Scientist: The target is a bacterial transferase family hexapeptide repeat protein.

Target sequence: MGDHACLSEGVDCYCVDKIRIGAHSTISQYSFLCSASHDYTQAAMPLVTAPITIGEWVWITADVFVGPGVTIGDGAVVTARSSVFSDLPQWMVAKGNPAAPVKRREFKSEENGAD

Starting minibinder sequence: SRQREIREYQAMMANMRQMFADVEEVYDDLLREAREAAGGDRAAIRETKEDRRVFEAMYESMMAFISEIIAALRS

The two are predicted to dock like this:
């Protein structure tokens, strides 16, 4: 984990593969970072793993699921009860199941042409 | 040190307040859009309010918990 990263009560990490969290990022209550799943479409149900990468200044709010192989860009915010199955761009607020960017964050992202 | 830990928790609370404002603005915008849709989008309104309620409960709980940690470090 990076400097000043915070994991709140009830956060679950299923760390069969790597989970990396950048500095100043917060993972809030009851969120679940899952770097592994099983392919139940096969009789043997083989384990499928992929790393999760969470950038700097990211906020994963309450009751959020983040699936294997997801990269969440710097400054992203994932709103409550969202499920993240694909990469999220930097400096965006994302919402939904599946989570998608819904609004650009205005106050920190513009000095270096974040788009 | 205890004082360094206190400052780190205070900085985290300040970051949480900034993030709260950003997310609340998103919920305000989403509710406005859902209400302005033709005849009002009742399902979108309901879903957004529920998400907001969960988010606000999380925020309140985290702020209270961190305040307790700071108080304990000062005692």
């Amino acid at each position: 984990m990076g400097d000043h990263a915070c994991l709140s009560e009830g956060v679950d990490c299923y760390c069969v593969d790597k989970i990396r969290i950048g500095a100043h990022s917060t993972i809030s209550q009851y969120s679940f970072l899952c770097s592994a799943s099983h392919d139940y479409t096969q009789a043997a149900m083989p384990l499928v793993t992929a790393p999760i990468t969470i950038g700097e200044w990211v906020w994963i709010t309450a009751d959020v699921f983040v699936g294997p192989g997801v990269t969440i860009g710097d400054g992203a915010v994932v709103t409550a009860r969202s499920s993240v199955f694909s990469d999220l761009p930097q400096w965006m607020v994302a919402k939904g199941n599946p989570a998608a960017p819904v609004k650009r964050r205005e106050f920190k992202s513009e000095e270096n042409g974040a788009d | 040190s205890r004082q360094r830990e206190i400052r780190e928790y205070q900085a985290m609370m300040a970051n949480m307040r900034q993030m709260f404002a950003d997310v609340e603005e998103v919920y305000d915008d989403l509710l406005r859009e859902a209400r302005e849709a033709a005849g009002g989008d009742r399902a979108a309104i309901r879903e957004t309010k529920e998400d907001r309620r969960v988010f606000e409960a999380m925020y309140e709980s985290m702020m209270a918990f961190i305040s307790e940690i700071i108080a304990a470090l000062r005692s």

Colleague: Every structure and every effect on binding here is a computed prediction, not a measurement.

Scientist: The first step is Y27S. In the binder's first helix, Y27 only grazes target T79, A80 and K95. What does the replacement do to binding?

Colleague: It impairs predicted binding, so the starting design remains the baseline. The variant has no reliably modelled pose. Tyrosine's light contacts hardly explain that, though its ring may help support the binder's own fold.

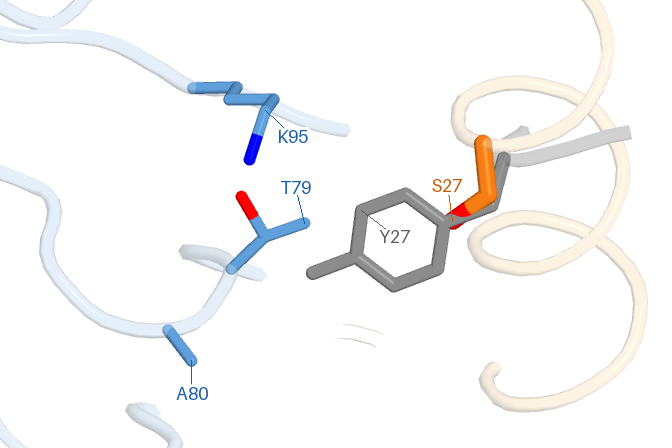
Y27S beside target T79, A80 and K95, with the old side chain gray, the new one orange and target residues blue. Each close-up shows one of several predicted models, with close polar atoms joined by dashes; the text follows the consensus of the predictions, so the two can differ.

Scientist: Binder M16 rests against target W59, while D51, in the binder's second helix, forms salt bridges with target R81 and K95. Is M16R+D51E an upgrade?

Colleague: No, the prediction is more of a sidegrade, and the baseline stays. R16 keeps the W59 contact and hydrogen-bonds to target T26 and the H24 backbone, while binder E5, E8 and Y9 gain contacts around target H4 and H24. E51 bridges only to K95, so gains and losses may cancel.

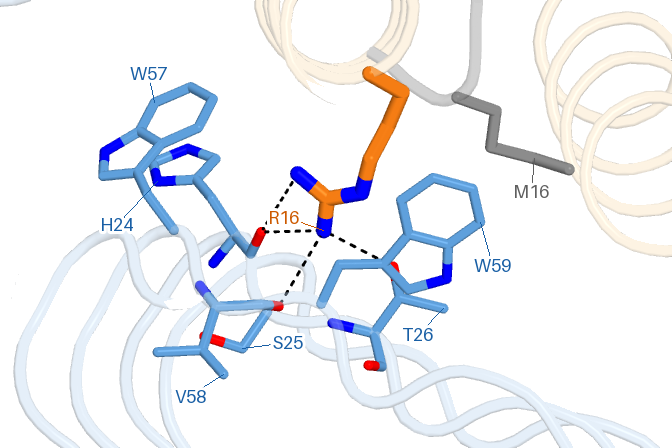
M16R with target H24, T26, W57 and W59.

Scientist: At the same positions, with the W59 contact and both salt bridges in play, is M16I+D51Q an improvement over the baseline?

Colleague: No, it is predicted to be a step backward and is dropped. Its placement on the target is uncertain. Glutamine lacks the charge for salt bridges, and isoleucine is less flexible than methionine. Either could be responsible.

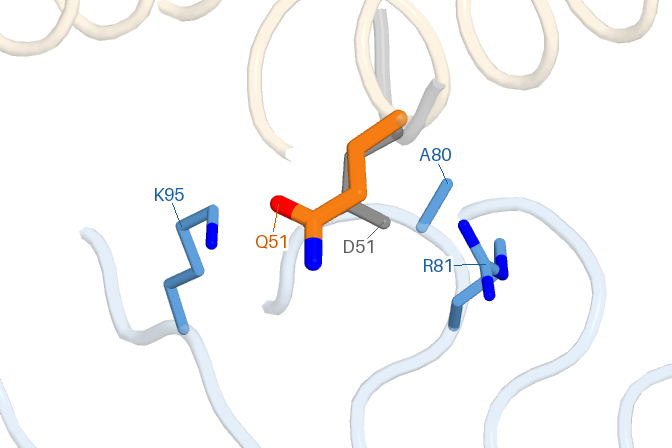
D51Q, laid onto the earlier design's pose, near target A80, R81 and K95.

Scientist: Neither binder R32 nor F65 has a consistent target contact. With R32A+F65R, does the binder become less sticky?

Colleague: No, it is predicted to become stickier, and both replacements enter the baseline. A32 stays clear of the target, R65 brushes target Q29, and binder D51 now also packs against target R81. Arginine may suit this polar edge better than phenylalanine, but the two effects cannot be separated.

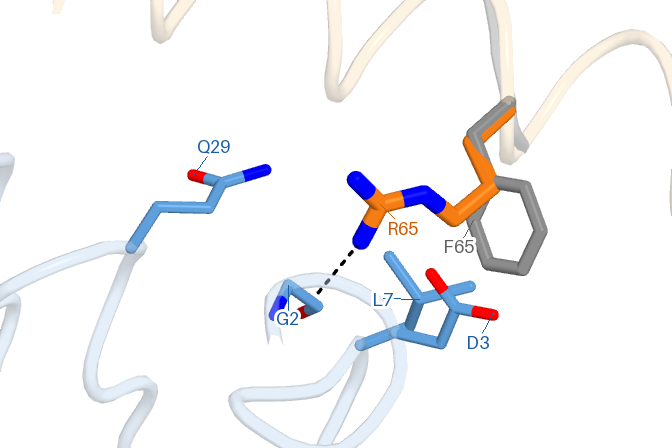
F65R near target D3, L7 and Q29, with the old binder laid onto the new pose.

Scientist: Binder N15 lies against target W57, and binder M62 against target W59. Would N15V+M62T bind less well than the baseline?

Colleague: Yes, far less well by prediction, so neither is kept. No dependable pose emerges. Valine and threonine both branch close to the backbone, which helices tend to disfavor, and either might also fit poorly against its tryptophan.

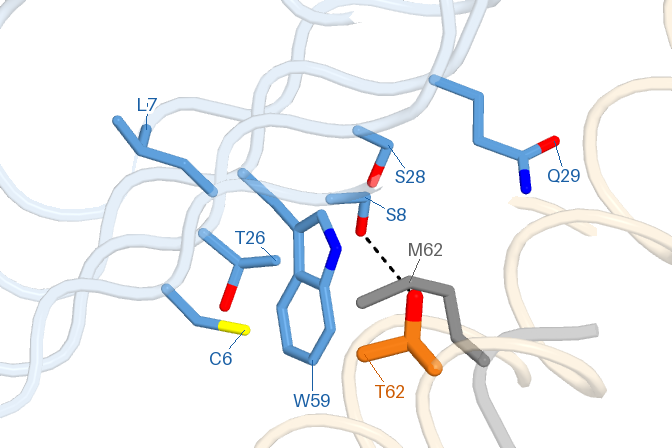
M62T among target S8, T26, S28, Q29 and W59.

Scientist: Next is A32R+I66F, at two binder positions without lasting target contacts. How does binding respond?

Colleague: Computed binding improves, and this becomes the baseline, with arginine restored at 32. R32 still has no steady partner, while F66 lightly touches target C6 and T26. Binder E5 and E8 gain hydrogen bonds to target H4 and H24 respectively, though E8 nears the like-charged target D3 and binder D51 loses packing against target R81 and K95. The ring may cover the interface's edge, but its contribution is not isolated.

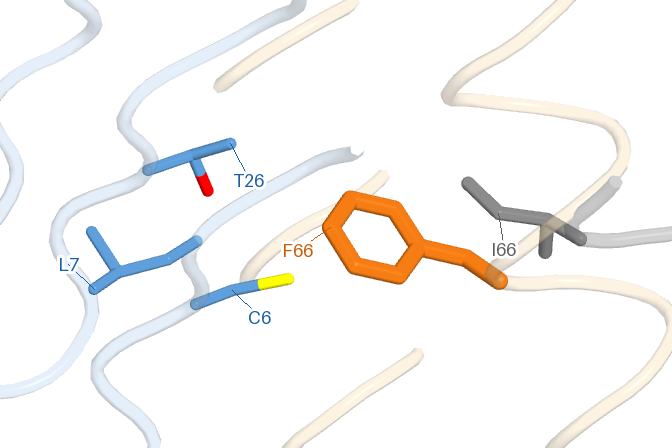
I66F with target C6, L7 and T26.

Scientist: Binder A11 sits against target W57. Is A11F an upgrade?

Colleague: No, it is a large predicted downgrade, so alanine stays. F11 lies against target H24 instead, and binder E5 and Y9 lose their contacts with target H4. The ring probably cannot fit where the methyl group does, and shifts this end of the helix.

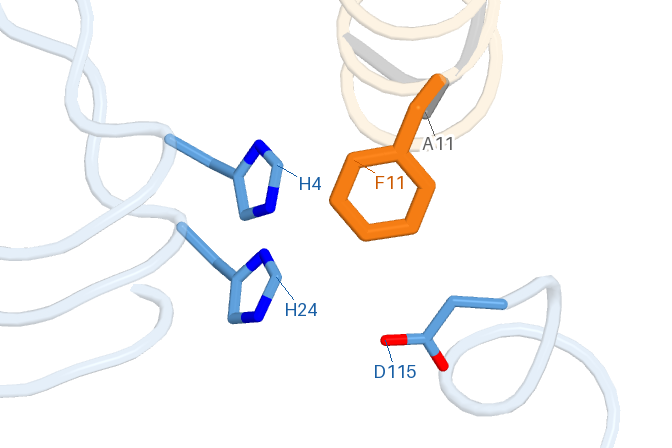
A11F near target H4 and H24, with the old binder laid onto the new pose.

Scientist: Binder D22 forms salt bridges with target K103 and R105, packs against R105, and hydrogen-bonds to the backbone of target E106, close to that residue's negative charge. Is D22K an improvement?

Colleague: No, the prediction is a major step backward, and D22 stays. The variant cannot be placed with confidence. Lysine would put a positive charge between two positive target residues, probably turning attraction into repulsion.

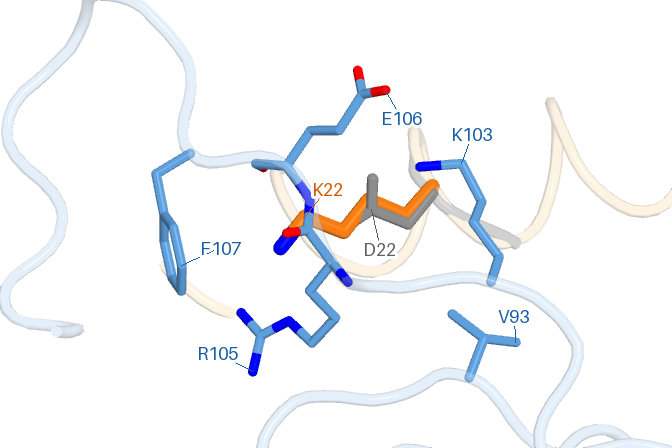
D22K, laid onto the earlier design's pose, beside target K103, R105 and E106.

Scientist: Binder Q18 hydrogen-bonds to target R105 and the E106 backbone. Does Q18E make the binder less sticky?

Colleague: No, it is modelled as about equally sticky, and the baseline holds. E18 forms a salt bridge with R105 but gives up the backbone bond, which looks like an even trade.

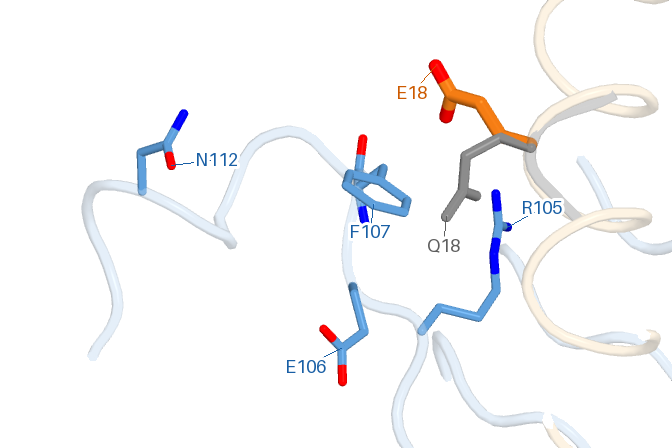
Q18E with target R105, E106 and F107.

Scientist: Binder E50 only just reaches target R81. Would E50D bind less well?

Colleague: No, it is expected to bind about as well, and E50 stays. D50 also skims R81, so the acid's length seems unimportant in so marginal a contact.

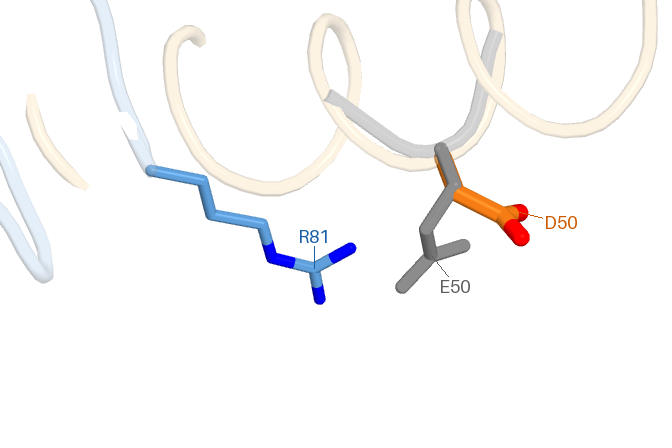
E50D beside target R81.

Scientist: Binder L30 leans on target K95. What is the effect of L30D?

Colleague: It improves predicted binding and joins the baseline. D30 forms a salt bridge with K95, while binder D51 gives up its own bridge to K95 and gains packing against target R81. Each of these positive residues now has its own acidic partner, which may work better than sharing one.

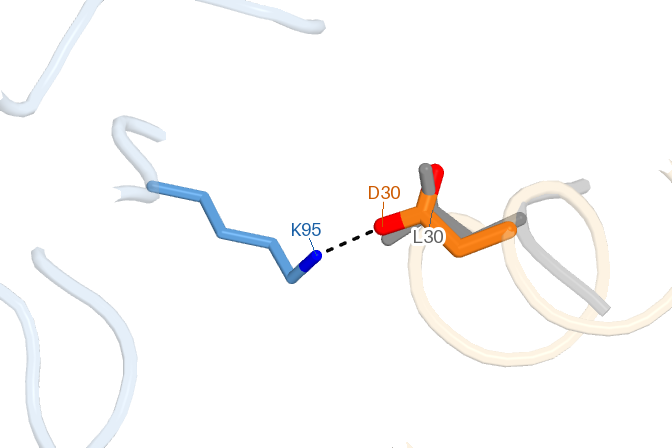
L30D beside target K95.

Scientist: Binder F55 packs against target W59 and T61. Is F55L an upgrade?

Colleague: No, it is a predicted downgrade, so F55 stays. Leucine keeps T61 but loses W59. Binder Y27 also loses its packing with target K95, as does binder V54 with target A80. The larger aromatic side chain probably helps seat both helices.

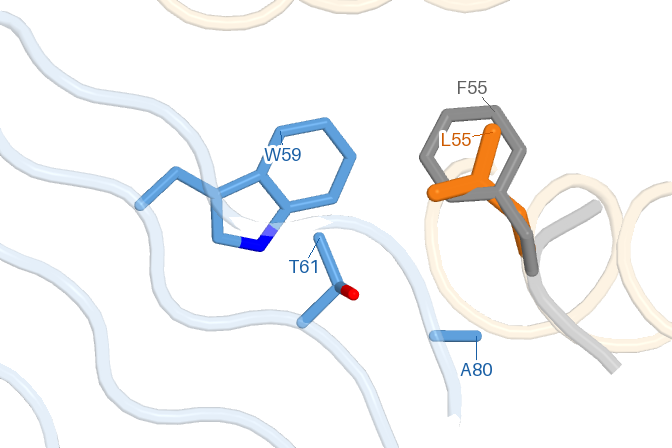
F55L with target W59, T61 and A80.

Scientist: Binder E68 has no regular contact with the target. Is E68S an improvement over the baseline?

Colleague: No, it is computed to be on par and is not carried forward. Serine finds no partner either, which probably explains why so little changes.

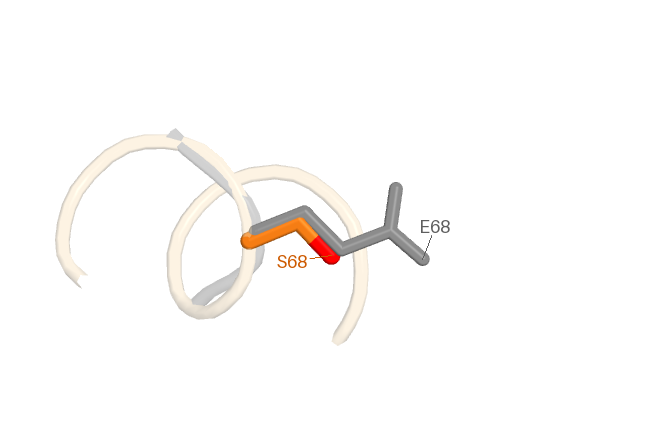
E68S, with no target residue close enough to be drawn.

Scientist: Binder M16 now rests on target T26 and W59, and binder R65 grazes target C6, L7 and S8. With M16I+R65E, does the binder become less sticky?

Colleague: Yes, less sticky in the prediction, so the pair is dropped. I16 keeps only W59, and E65 has no stable contact, although binder M62 gains packing with target W59 and binder F66 with target C6. Both pairs containing M16I fare worse, which casts suspicion on isoleucine, but each also removes a potentially useful charged residue.

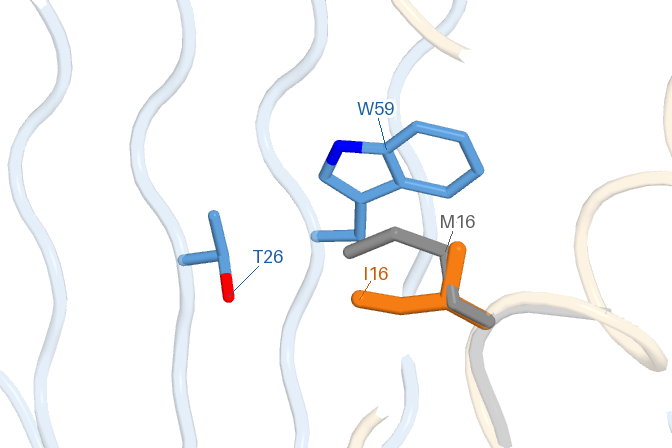
M16I with target T26 and W59.

Scientist: Binder M58 nestles against target S28, W59, T61 and A62. Would M58D bind less well than the baseline?

Colleague: No, it is predicted to bind better and becomes the baseline. D58 still packs against W59, T61 and A62, and hydrogen-bonds to S28 and the A62 backbone. Binder V23 also gains contact with target V93. The site offers hydrogen-bond donors, which a short carboxylate probably satisfies better than methionine does.

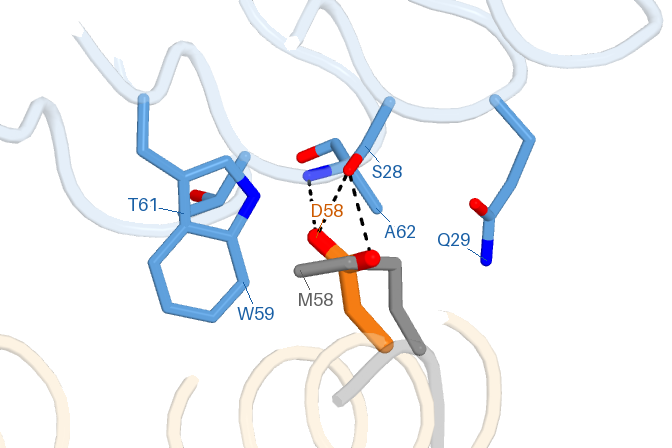
M58D among target S28, W59, T61 and A62.

Scientist: Binder N15 lies on target W57 and hydrogen-bonds to target R105, while binder M62 now touches target T26. What does N15Q+M62K do to binding?

Colleague: It has little predicted effect, and the baseline is unchanged. Q15 keeps both contacts. K62 hydrogen-bonds to target S8 and Q29 and packs against T26 and S28. Binder D22 gains a salt bridge to R105, while binder Q18 loses its bond to the target E106 backbone. The new polar contacts may only repay the cost of shedding water.

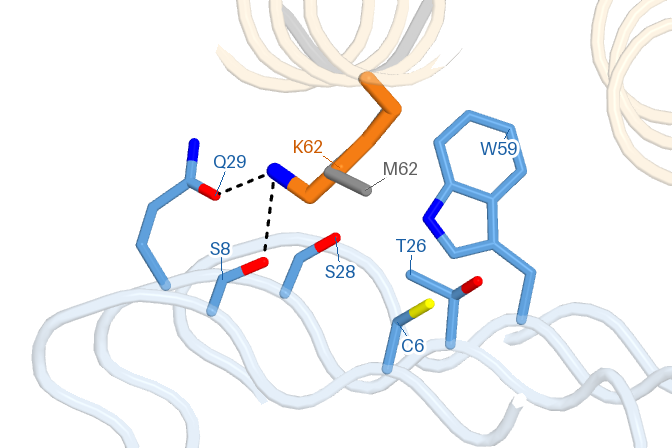
M62K with target S8, T26, S28 and Q29.

Scientist: Back at binder M16, lying against target T26 and W59, is M16R alone an upgrade?

Colleague: No, it is modelled as a sidegrade, so M16 stays. Arginine packs against W59 and hydrogen-bonds to T26 and the target H24 backbone. Binder D22 gains a bridge to target R105, and binder M62 meets W59. However, binder N15 and Q18 lose their hydrogen bonds to target R105 and E106 respectively, perhaps offsetting the gains.

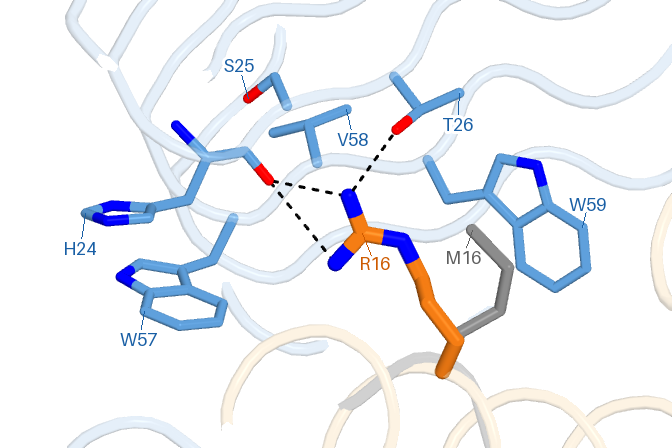
M16R beside target H24, T26 and W59.

Scientist: Starting from those same methionine contacts, is M16L an improvement?

Colleague: No, predicted binding is on par, and the baseline stands. Leucine keeps target W59 but loses T26, while binder F66 gains packing against target C6. Several side chains seem able to cover W59 adequately.

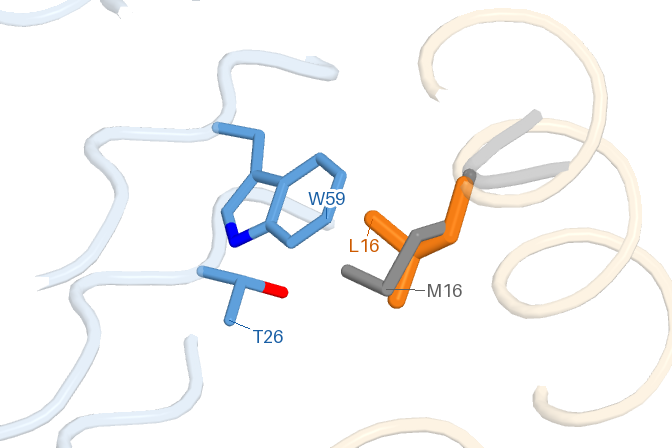
M16L with target T26 and W59.

Scientist: Which design ranks best overall?

Colleague: The one carrying L30D+M58D+F65R+I66F. It is predicted to bind far better than the start, and its interface is modelled with confidence.

Its sequence: SRQREIREYQAMMANMRQMFADVEEVYDDDLREAREAAGGDRAAIRETKEDRRVFEADYESMMARFSEIIAALRS

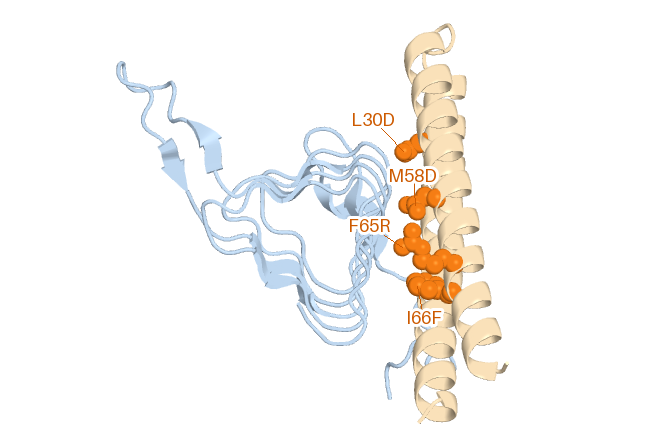
The whole final complex, with the target pale blue, the binder pale orange and side chains that differ from the start as orange spheres.

Scientist: What does this target want from a binder?

Colleague: The predictions favor close packing over target W57 and W59. Binder A11, M12 and N15 cover W57, with a small side chain preferred at 11. Binder M16, M19, F55 and Y59 cover W59, with phenylalanine preferred to leucine at 55, while 16 also accepts leucine or arginine. Binder V23 and V26 extend the nonpolar contact to target V93.

They also favor acids facing the target's positive residues: binder D22 by target K103 and R105, binder D30 by target K95, and binder D51 by target R81. At binder 58, aspartate combines packing with hydrogen bonds to target S28 and the A62 backbone. Binder R65 and F66 appear to suit the edge, though each arrives with a second replacement.

The predictions argue against bulk at binder 11, a positive charge at 22 and serine at 27, and against the pairs N15V+M62T, M16I+D51Q and M16I+R65E. Binder positions 18, 50 and 68 tolerate the replacements tried, and extra hydrogen bonds do not by themselves ensure stronger predicted binding.